# Tuning an antibody against a DUF35 protein

The target was a DUF35 domain-containing protein from Actinomycetes, approached at a site built from strands and loops.

Target sequence: MTQIEDLQGYRDGLARGELCCQLCEACGERQWPPRPACVHCRSFDLRWVVLPDSAALFTWTVVARTRLAGFEEKVPYAVGVLEYPEHELRLVGRLDTDPDRLEVGERFSWTVEPSVDGSPQPVWRPVAAGGAA

Starting antibody Fv, the first template: VH: EVQLVQSGAEVKKPGSSVKVSCKASGYTFTDHFIHWVRQAPGQGLEWIGEIYPYDDEANYNQKFKDRATLTVDKSTSTAYMELSSLRSEDTAVYYCARFWSASPYGGGKVIWGQGTLVTVSS VL: DIQMTQSPSSVSASVGDRVTITCKASQGIGEMLAWYQQKPGKSPKLLIYAGDLLGSGVPSRFSDSGSGTDFTLTISSLQPEDFATYFCQQYKDKPRTFGGGTKVEIK

The predicted pose of the binder on its target:
């Protein structure tokens, strides 16, 4: 069908304050980015599910300069790859924290907040390091 | 490790109801669908429905829609299948299952409960 | 509902034989078919899905061919542990539906 419909569940989730991925109802695997069919078993039976509250930081980069509207005053900021190893998922997201103190494996939690154009976007913030597990 | 352990066999009269339990362990219960499938003696398999424990959303085979109810108890990691208005043709082994993982690490592994025999007779 | 018709209902074979089992869907299901093995008193075990992907721990003597409506499970050299009942299952649509089964027996 259309790629717009492939993204609609993701956008609807963000409008509700939820960060979502697809879950295959046939094989039970999760996937991101969204696709028309399950990349694992080829089923079309996909539903949108809320991702767990926190993920582990896999890697990042620091954006020191930008020409993006509304972001010139927000530099430097970090963009990270967040992972859910239990679901074999990785997502890219803005990290709302001091970019000088990032560590691989650090836990981040997401919230959905308005972007500069008012559209909802995920924002990732550190979870307290006292989660010593 | 990952296990689904079902309640014991039941003998029921026509018109009554049965509630089969399925206790999960060894994984995060709310992350995976639980499916219910039955197998009448000498017959093939029949899908009853599925439930996603995170949000309690259930989907049913239309054949069972008016008689089957799927629920979960997150605090005990237990799924339930209730079938009402029982008939003799409902005699079957009832299975709960977490269907296969297509992941390279999961390799198409299906986790089934041991099955629960429900016998409906007068 | 998509009806799955499986044949034969039983087959007698010897260790080392090549065994084929067919499964026909009442409408096109692409490659969205799974094969299960079930031994007496046991729950089913997944063998093959998505047209050619082997389940966990499933030996390479098991293979599948076909797409659309006509599918064949092949056991290239039957082993003693392969005497069981085999089911196909479509997962294109809900409800998920299964074939009637094929019992593979010792000759």
């Amino acid at each position: 069908m259309t790629q717009i419909e492939d993204l609609q569940g993701y956008r609807d989730g963000l409008a509700r304050g939820e960060l979502c991925c697809q879950l295959c109802e046939a094989c039970g695997e999760r996937q991101w980015p969204p696709r028309p069919a399950c990349v694992h078993c080829r089923s079309f039976d996909l539903r949108w599910v809320v991702l767990p509250d926190s993920a582990a930081l896999f890697t990042w980069t620091v954006v020191a300069r930008t020409r993006l509207a509304g972001f010139e005053e927000k530099v430097p900021y970090a963009v990270g790859v967040l992972e859910y190893p239990e679901h074999e998922l990785r997502l890219v997201g803005r990290l709302d924290t001091d970019p000088d103190r990032l560590e691989v494996g650090e836990r981040f939690s997401w919230t959905v907040e308005p972007s500069v154009d008012g559209s909802p976007q995920p924002v990732w913030r550190p979870v307290a390091a006292g989660g010593a597990a | 490790e990952v296990q689904l352990v079902q309640s014991g066999a039941e003998v029921k009269k026509p018109g009554s109801s049965v509630k089969v339990s399925c206790k999960a362990s060894g994984y995060t219960f709310t992350d995976h669908f639980i499916h219910w499938v039955r197998q009448a003696p000498g017959q093939g398999l029949e899908w009853i429905g599925e439930i996603y424990p995170y949000d309690d959303e259930a989907n049913y085979n239309q054949k069972f829609k008016d008689r089957a109810t799927l629920t979960v108890d997150k605090s005990t990691s237990t799924a339930y299948m209730e079938l009402s208005s029982l008939r003799s043709e409902d005699t079957a082994v009832y299975y709960c299952a977490r269907f296969w993982s297509a992941s390279p690490y999961g390799g198409g592994k299906v986790i089934w409960g041991q099955g629960t025999l429900v016998t409906v007779s007068s | 509902d998509i009806q799955m018709t499986q044949s034969p209902s039983s087959v007698s074979a010897s260790v080392g034989d090549r065994v084929t089992i067919t499964c026909k869907a009442s409408q096109g299901i692409g490659e969205m078919l799974a094969w299960y093995q079930q031994k007496p008193g046991k729950s089913p075990k997944l063998l093959i899905y998505a047209g050619d992907l082997l389940g966990s721990g499933v030996p390479s003597r098991f293979s599948d061919s076909g797409s659309g409506t006509d599918f064949t499970l092949t056991i290239s050299s039957l082993q003693p542990e392969d005497f069981a009942t085999y089911f196909c299952q479509q997962y294109k649509d809900k409800p998920r539906t299964f074939g009637g089964g094929t019992k593979v027996e010792i000759k």

The site mixed nonpolar residues (Leu23, Val49, Val50) and cysteines (Cys27, Cys41) with charged ones (Glu25, Arg42, Asp45, Arg47). Numbering runs sequentially along each chain. Every structure and binding outcome came from prediction, not measurement.

## Around target Arg47, Arg42 and His87

The first mutant was heavy-chain E57Q + light-chain M32Y. The glutamate had formed a salt bridge with target Arg47, and the methionine had rested against target Arg42, Ser43 and Phe44. Predicted affinity fell sharply. No reliable binding pose emerged; the lost charge, the bulkier ring or both may have been responsible.

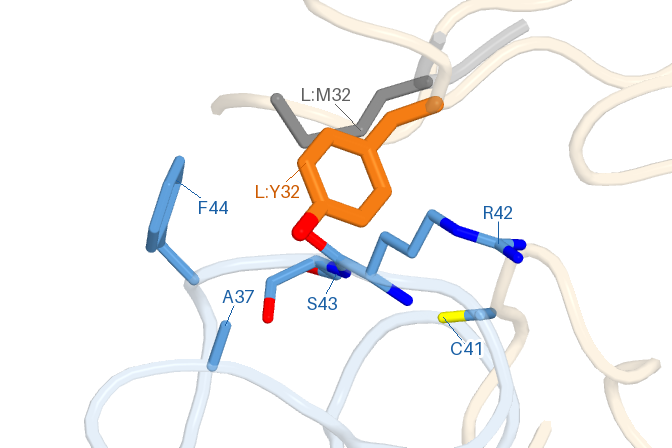
Light-chain M32Y is overlaid on the template's pose, with the old side chain gray, the new one orange, and target residues including Arg42, Ser43 and Phe44 blue. Here and below, any dashes link polar atoms that lie close in one sampled model; the text follows the consensus of the predictions, so the two can differ.

Heavy-chain D31E lengthened an aspartate that hydrogen-bonded to target His87 and, through backbone, to target Arg30. Predicted affinity was essentially unchanged, and the template stayed. Glutamate preserved those contacts but lay near target Glu86, whose like charge may have offset any benefit.

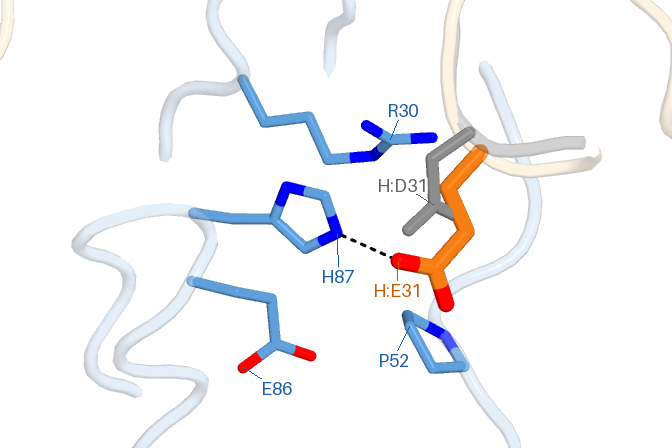
Heavy-chain D31E is shown with target Arg30, Glu86 and His87.

Light-chain M32S shortened the side chain lying against target Arg42, Ser43 and Phe44. The predicted effect was strongly negative. The antibody could not be placed with confidence, perhaps because serine was too small and polar to cover this loop.

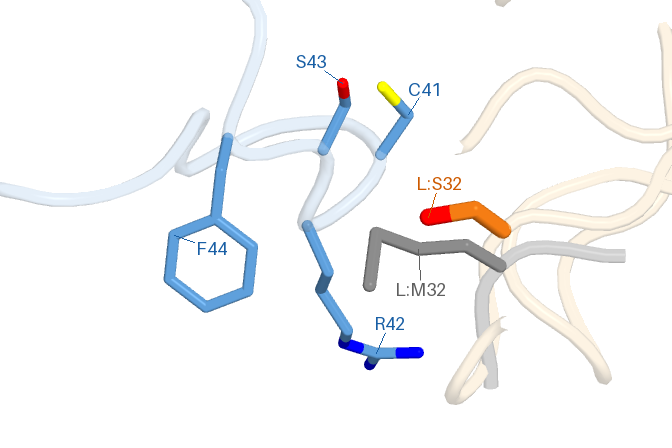
Light-chain M32S appears beside target Arg42, Ser43 and Phe44.

## The Cys41 loop and the neighboring strands

Light-chain Y49A removed a framework ring that only grazed target His40 and Cys41. This mutant underperformed in silico and had no dependable pose. Such slight contacts hardly explain the loss, though the ring may have supported nearby binding loops.

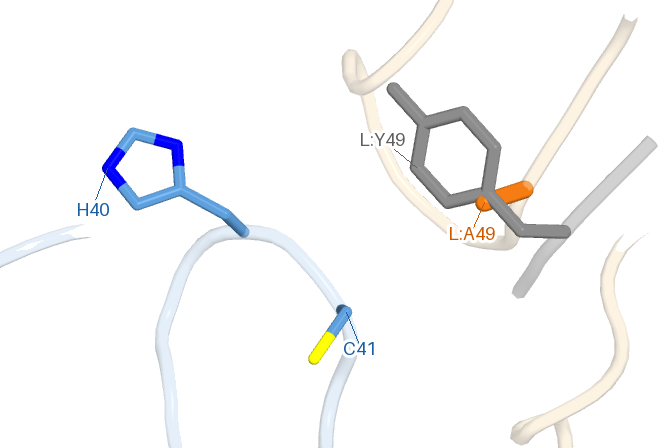
Light-chain Y49A is shown with target His40 and Cys41.

Heavy-chain Y52Q replaced a tyrosine that lay against target Leu23, Arg47 and Val49 and hydrogen-bonded to target Arg30. By the model, the mutant was far less likely to bind. Its placement was uncertain. Glutamine can form hydrogen bonds, but probably could not replace the ring's broad packing surface.

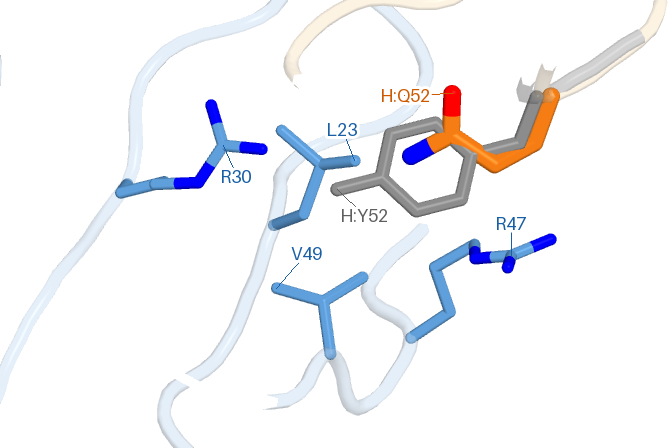
Heavy-chain Y52Q appears among target Leu23, Arg30, Arg47 and Val49.

Light-chain M32L exchanged the methionine touching target Arg42, Ser43 and Phe44 for a branched side chain. Predicted affinity rose, and this mutant became the template. Leucine retained the Arg42 and Ser43 contacts but not Phe44, while heavy-chain Ala102 and Ser103 lost backbone hydrogen bonds to target Glu29. The contacts therefore do not explain the gain. Leucine may have offered a suitable nonpolar size, between serine and tyrosine, with less flexibility than methionine.

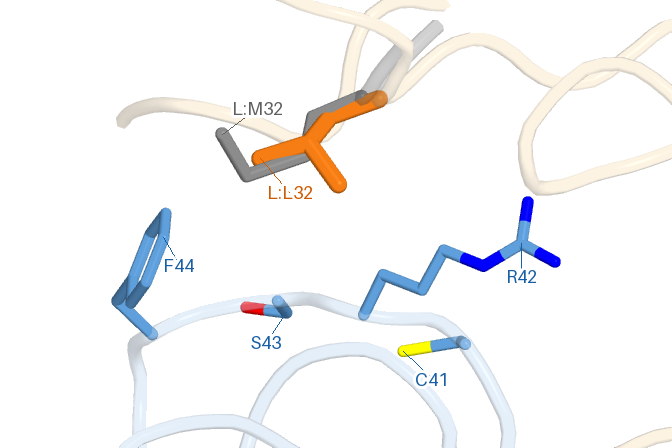
Light-chain M32L is shown beside target Arg42, Ser43 and Phe44.

## Heavy-chain loops facing target Val50, Cys27 and His87

Heavy-chain D55Y, in CDR-H2, replaced an aspartate salt-bridged to target Arg47. The predicted effect was positive, and the mutation joined the template. Tyrosine leaned on target Val49 and hydrogen-bonded to the backbone of target Val50, although heavy-chain Tyr52 lost its packing with Arg47. The new contacts plausibly outweighed a salt bridge to an arginine that heavy-chain Glu57 could also pair with.

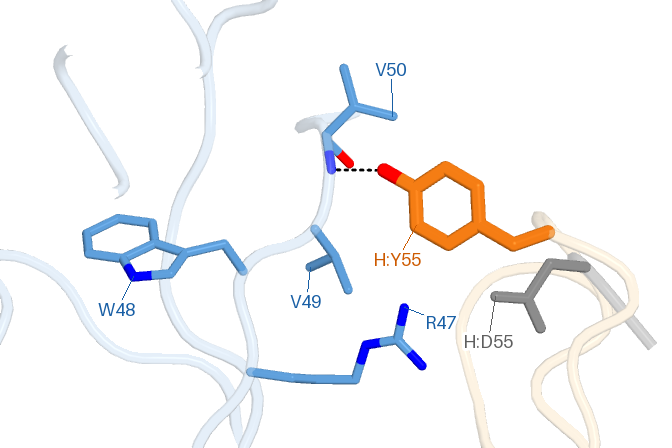
Heavy-chain D55Y appears with target Arg47, Val49 and Val50.

Heavy-chain Y55N + W100F changed that tyrosine along with the CDR-H3 tryptophan resting on target Cys27. Predicted affinity decreased steeply. Phenylalanine still reached Cys27, but asparagine found no lasting partner, and light-chain Lys94 and Arg96 lost contacts around target Glu25 and Ala26. Losing the tyrosine's grip is a plausible cause, though neither mutation was tested alone.

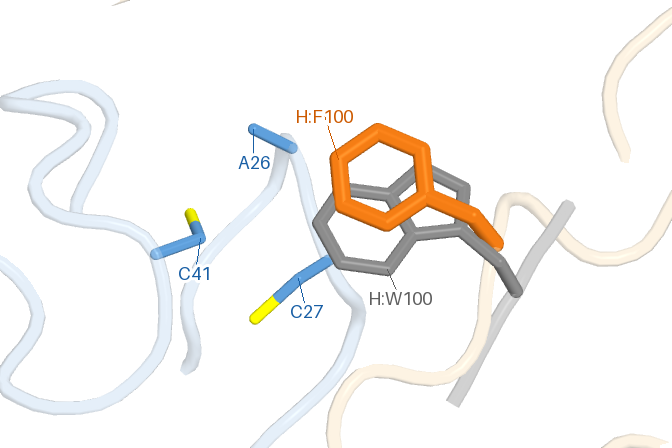
Heavy-chain W100F is shown with target Ala26, Cys27 and Cys41.

Heavy-chain H32Y enlarged a histidine that brushed target Gly28 and His87. Predicted affinity held about level, so the template was kept. Tyrosine settled against His87, and heavy-chain Ser103 against target Glu88, suggesting that extra packing on this side was worth little.

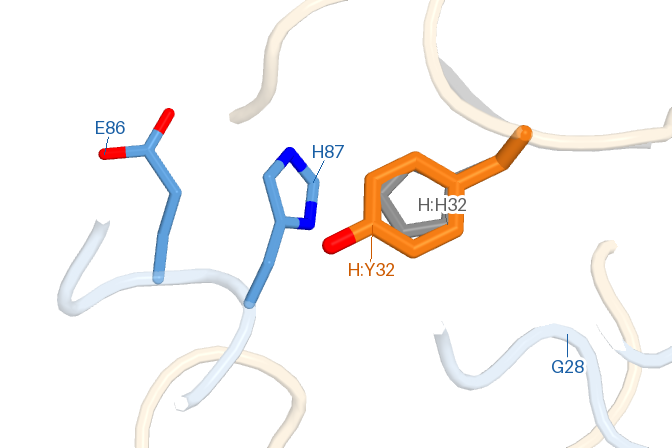
Heavy-chain H32Y appears near target Gly28, Glu86 and His87.

## CDR-H2 and the surrounding contacts

Heavy-chain Y54W + light-chain K94A altered a tyrosine touching target Val50 and a lysine that both lay against and salt-bridged target Glu25. The mutant underperformed badly in silico. With no trustworthy pose, the cause remained open: alanine could not pair with the glutamate, and tryptophan may have been too bulky.

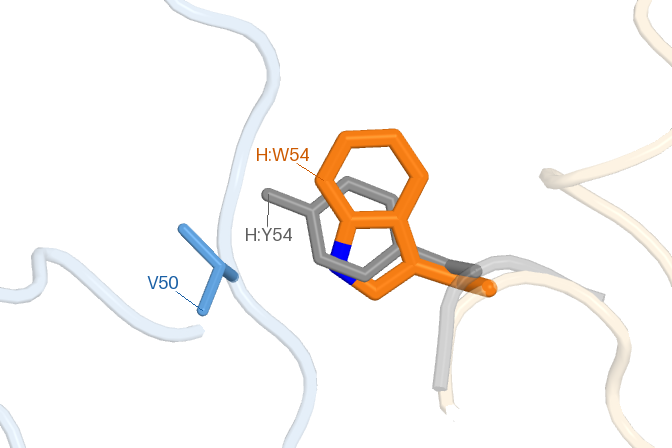
Heavy-chain Y54W is shown beside target Val50.

Heavy-chain Y54I + W100F replaced the rings contacting target Val50 and Cys27, respectively. Predicted affinity fell. Phenylalanine touched target Cys27 and Cys41, but isoleucine made no persistent contact, and heavy-chain Tyr55 lost its hydrogen bond to the Val50 backbone. Heavy-chain Tyr54 may have helped position its neighbor, although a cost from W100F could not be excluded.

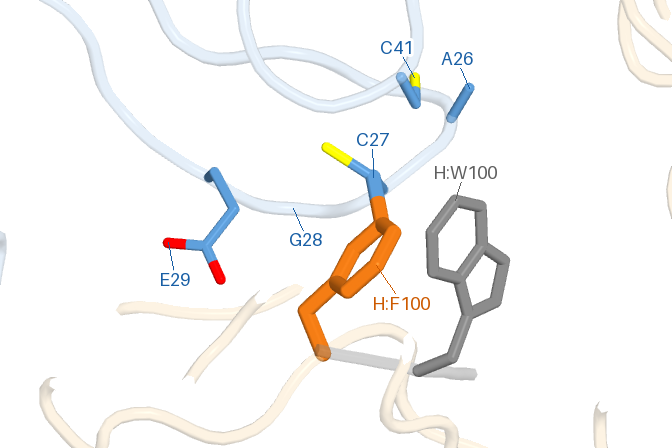
Heavy-chain W100F appears with target residues including Cys27 and Cys41.

In heavy-chain Y52R + S103Y, the outgoing tyrosine had covered target Leu23 and Val49 and hydrogen-bonded to target Arg30. The serine, in this template, had a backbone hydrogen bond to target Glu29. Binding became much less likely, by the model, and no convincing pose was found. Arginine may have been repelled by target Arg30 and Arg47, or the new ring may have crowded CDR-H3.

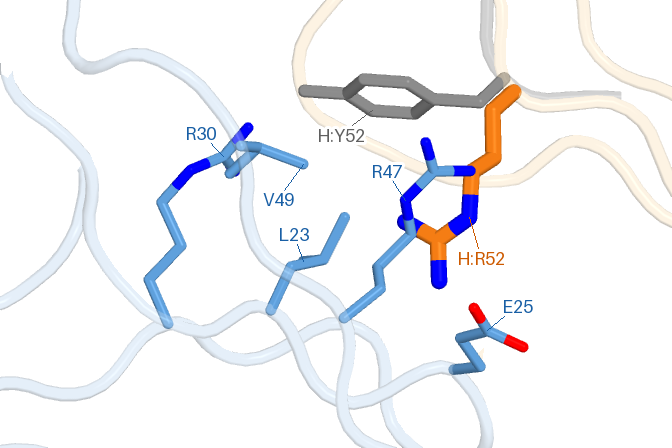
Heavy-chain Y52R is overlaid on the template's pose near target Leu23, Arg30, Arg47 and Val49.

Heavy-chain Y55F + light-chain Y49F removed the hydroxyl from each tyrosine. The former had engaged target Val49 and the Val50 backbone, while the latter by now rested on target Cys41. The predicted effect was large and negative. Light-chain Phe49 stayed on Cys41, whereas heavy-chain Phe55 merely skimmed target Arg47, and light-chain Arg96 lost contact with target Ala26. This suggested that the heavy-chain hydroxyl anchored its ring, without isolating that effect.

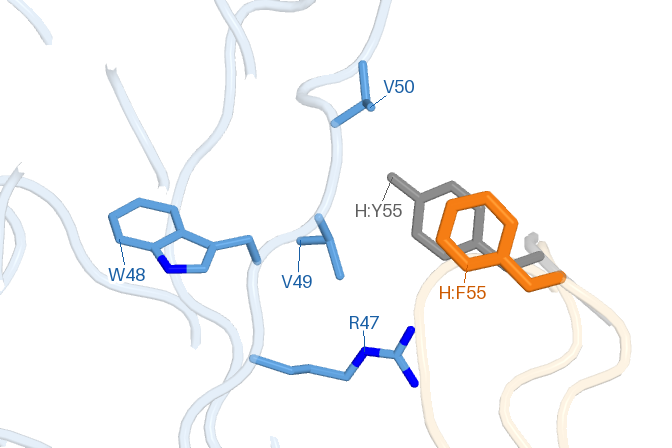
Heavy-chain Y55F is shown with target Arg47, Val49 and Val50.

## Around target Glu25 and Arg47

Heavy-chain D31E + F33Y changed the aspartate contacting target Arg30 and His87 and the phenylalanine lying across target Leu23, Glu25 and Arg47. Predicted affinity increased, and both mutations entered the template. Tyrosine kept the packing and added hydrogen bonds to Glu25 and Arg47. Glutamate gained contact with target Pro52, though it sat near target Glu86. Because D31E alone had been neutral on an earlier template, F33Y was the likelier contributor.

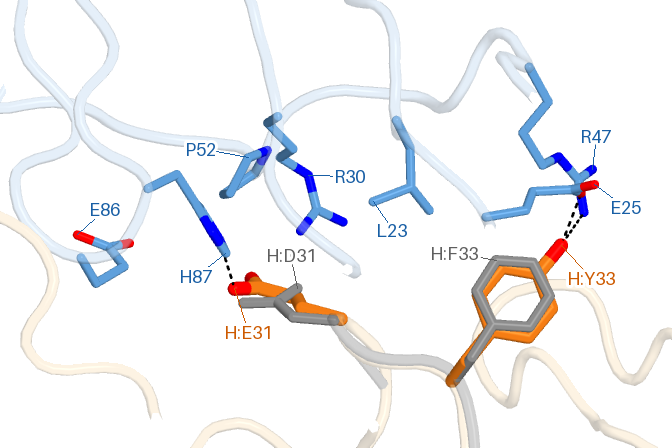
Heavy-chain D31E + F33Y appears with target Leu23, Glu25, Arg30, Arg47, Pro52 and His87.

Heavy-chain Y55L + light-chain R96V replaced the tyrosine engaging target Arg47, Val49 and Val50, and an arginine that salt-bridged target Asp45 and hydrogen-bonded to the target Glu25 backbone. Predicted affinity fell far below the template's. Leucine scarcely reached Arg47, valine had no stable contact, and heavy-chain Tyr33 and Tyr54 lost packing on Arg47 and Val50, respectively. New hydrogen bonds from heavy-chain Thr28 and His32 to target Glu86 apparently could not compensate.

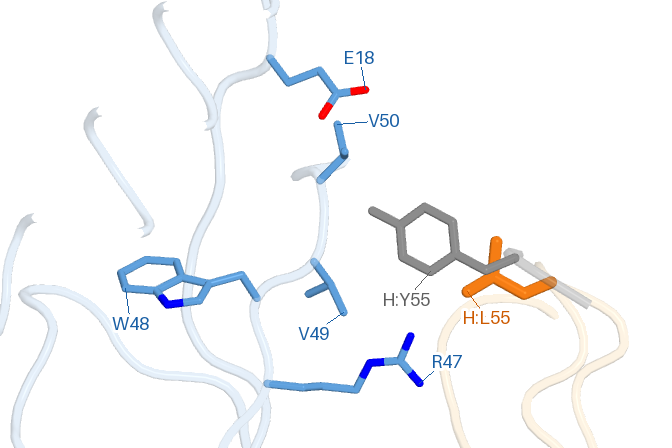
Heavy-chain Y55L is shown near target Arg47, Val49 and Val50.

## The interface as a whole

The best design carried heavy-chain D31E + F33Y + D55Y and light-chain M32L. It far outperformed the starting antibody in silico, with moderate confidence in its modelled interface.

Final sequence: VH: EVQLVQSGAEVKKPGSSVKVSCKASGYTFTEHYIHWVRQAPGQGLEWIGEIYPYYDEANYNQKFKDRATLTVDKSTSTAYMELSSLRSEDTAVYYCARFWSASPYGGGKVIWGQGTLVTVSS VL: DIQMTQSPSSVSASVGDRVTITCKASQGIGELLAWYQQKPGKSPKLLIYAGDLLGSGVPSRFSDSGSGTDFTLTISSLQPEDFATYFCQQYKDKPRTFGGGTKVEIK

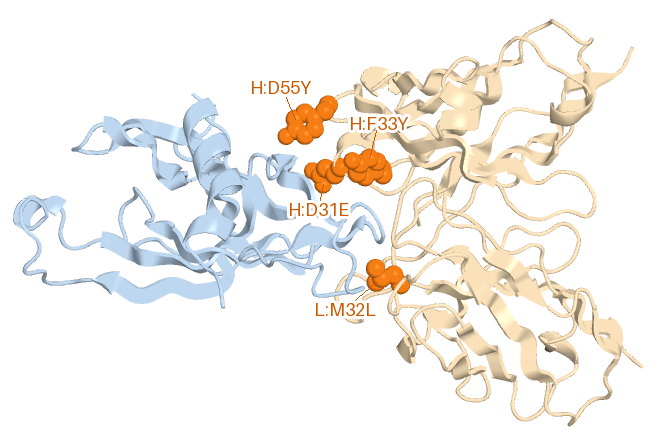
The final complex shows the target in pale blue, the antibody in pale orange and the mutated side chains as orange spheres.

The predictions favored tyrosines at heavy-chain positions 33, 52 and 55, where rings could cover the target's strands while hydroxyls reached polar partners. At light-chain position 32 they favored medium-sized, nonpolar leucine. They also supported keeping light-chain Tyr49 near target Cys41, which the untested light-chain Tyr91 contacted too.

Less directly, paired mutations argued for retaining aromatic heavy-chain Tyr54 and Trp100, along with the charges of heavy-chain Glu57 and light-chain Lys94 and Arg96, opposite target Arg47, Glu25 and Asp45, respectively.

The predictions disfavored serine at light-chain position 32 and ring removal at heavy-chain 52 or light-chain 49. Every mutant that replaced heavy-chain Tyr55 also fared much worse in silico, though each carried another mutation. Added contact alone, as near target His87, did not assure a predicted gain.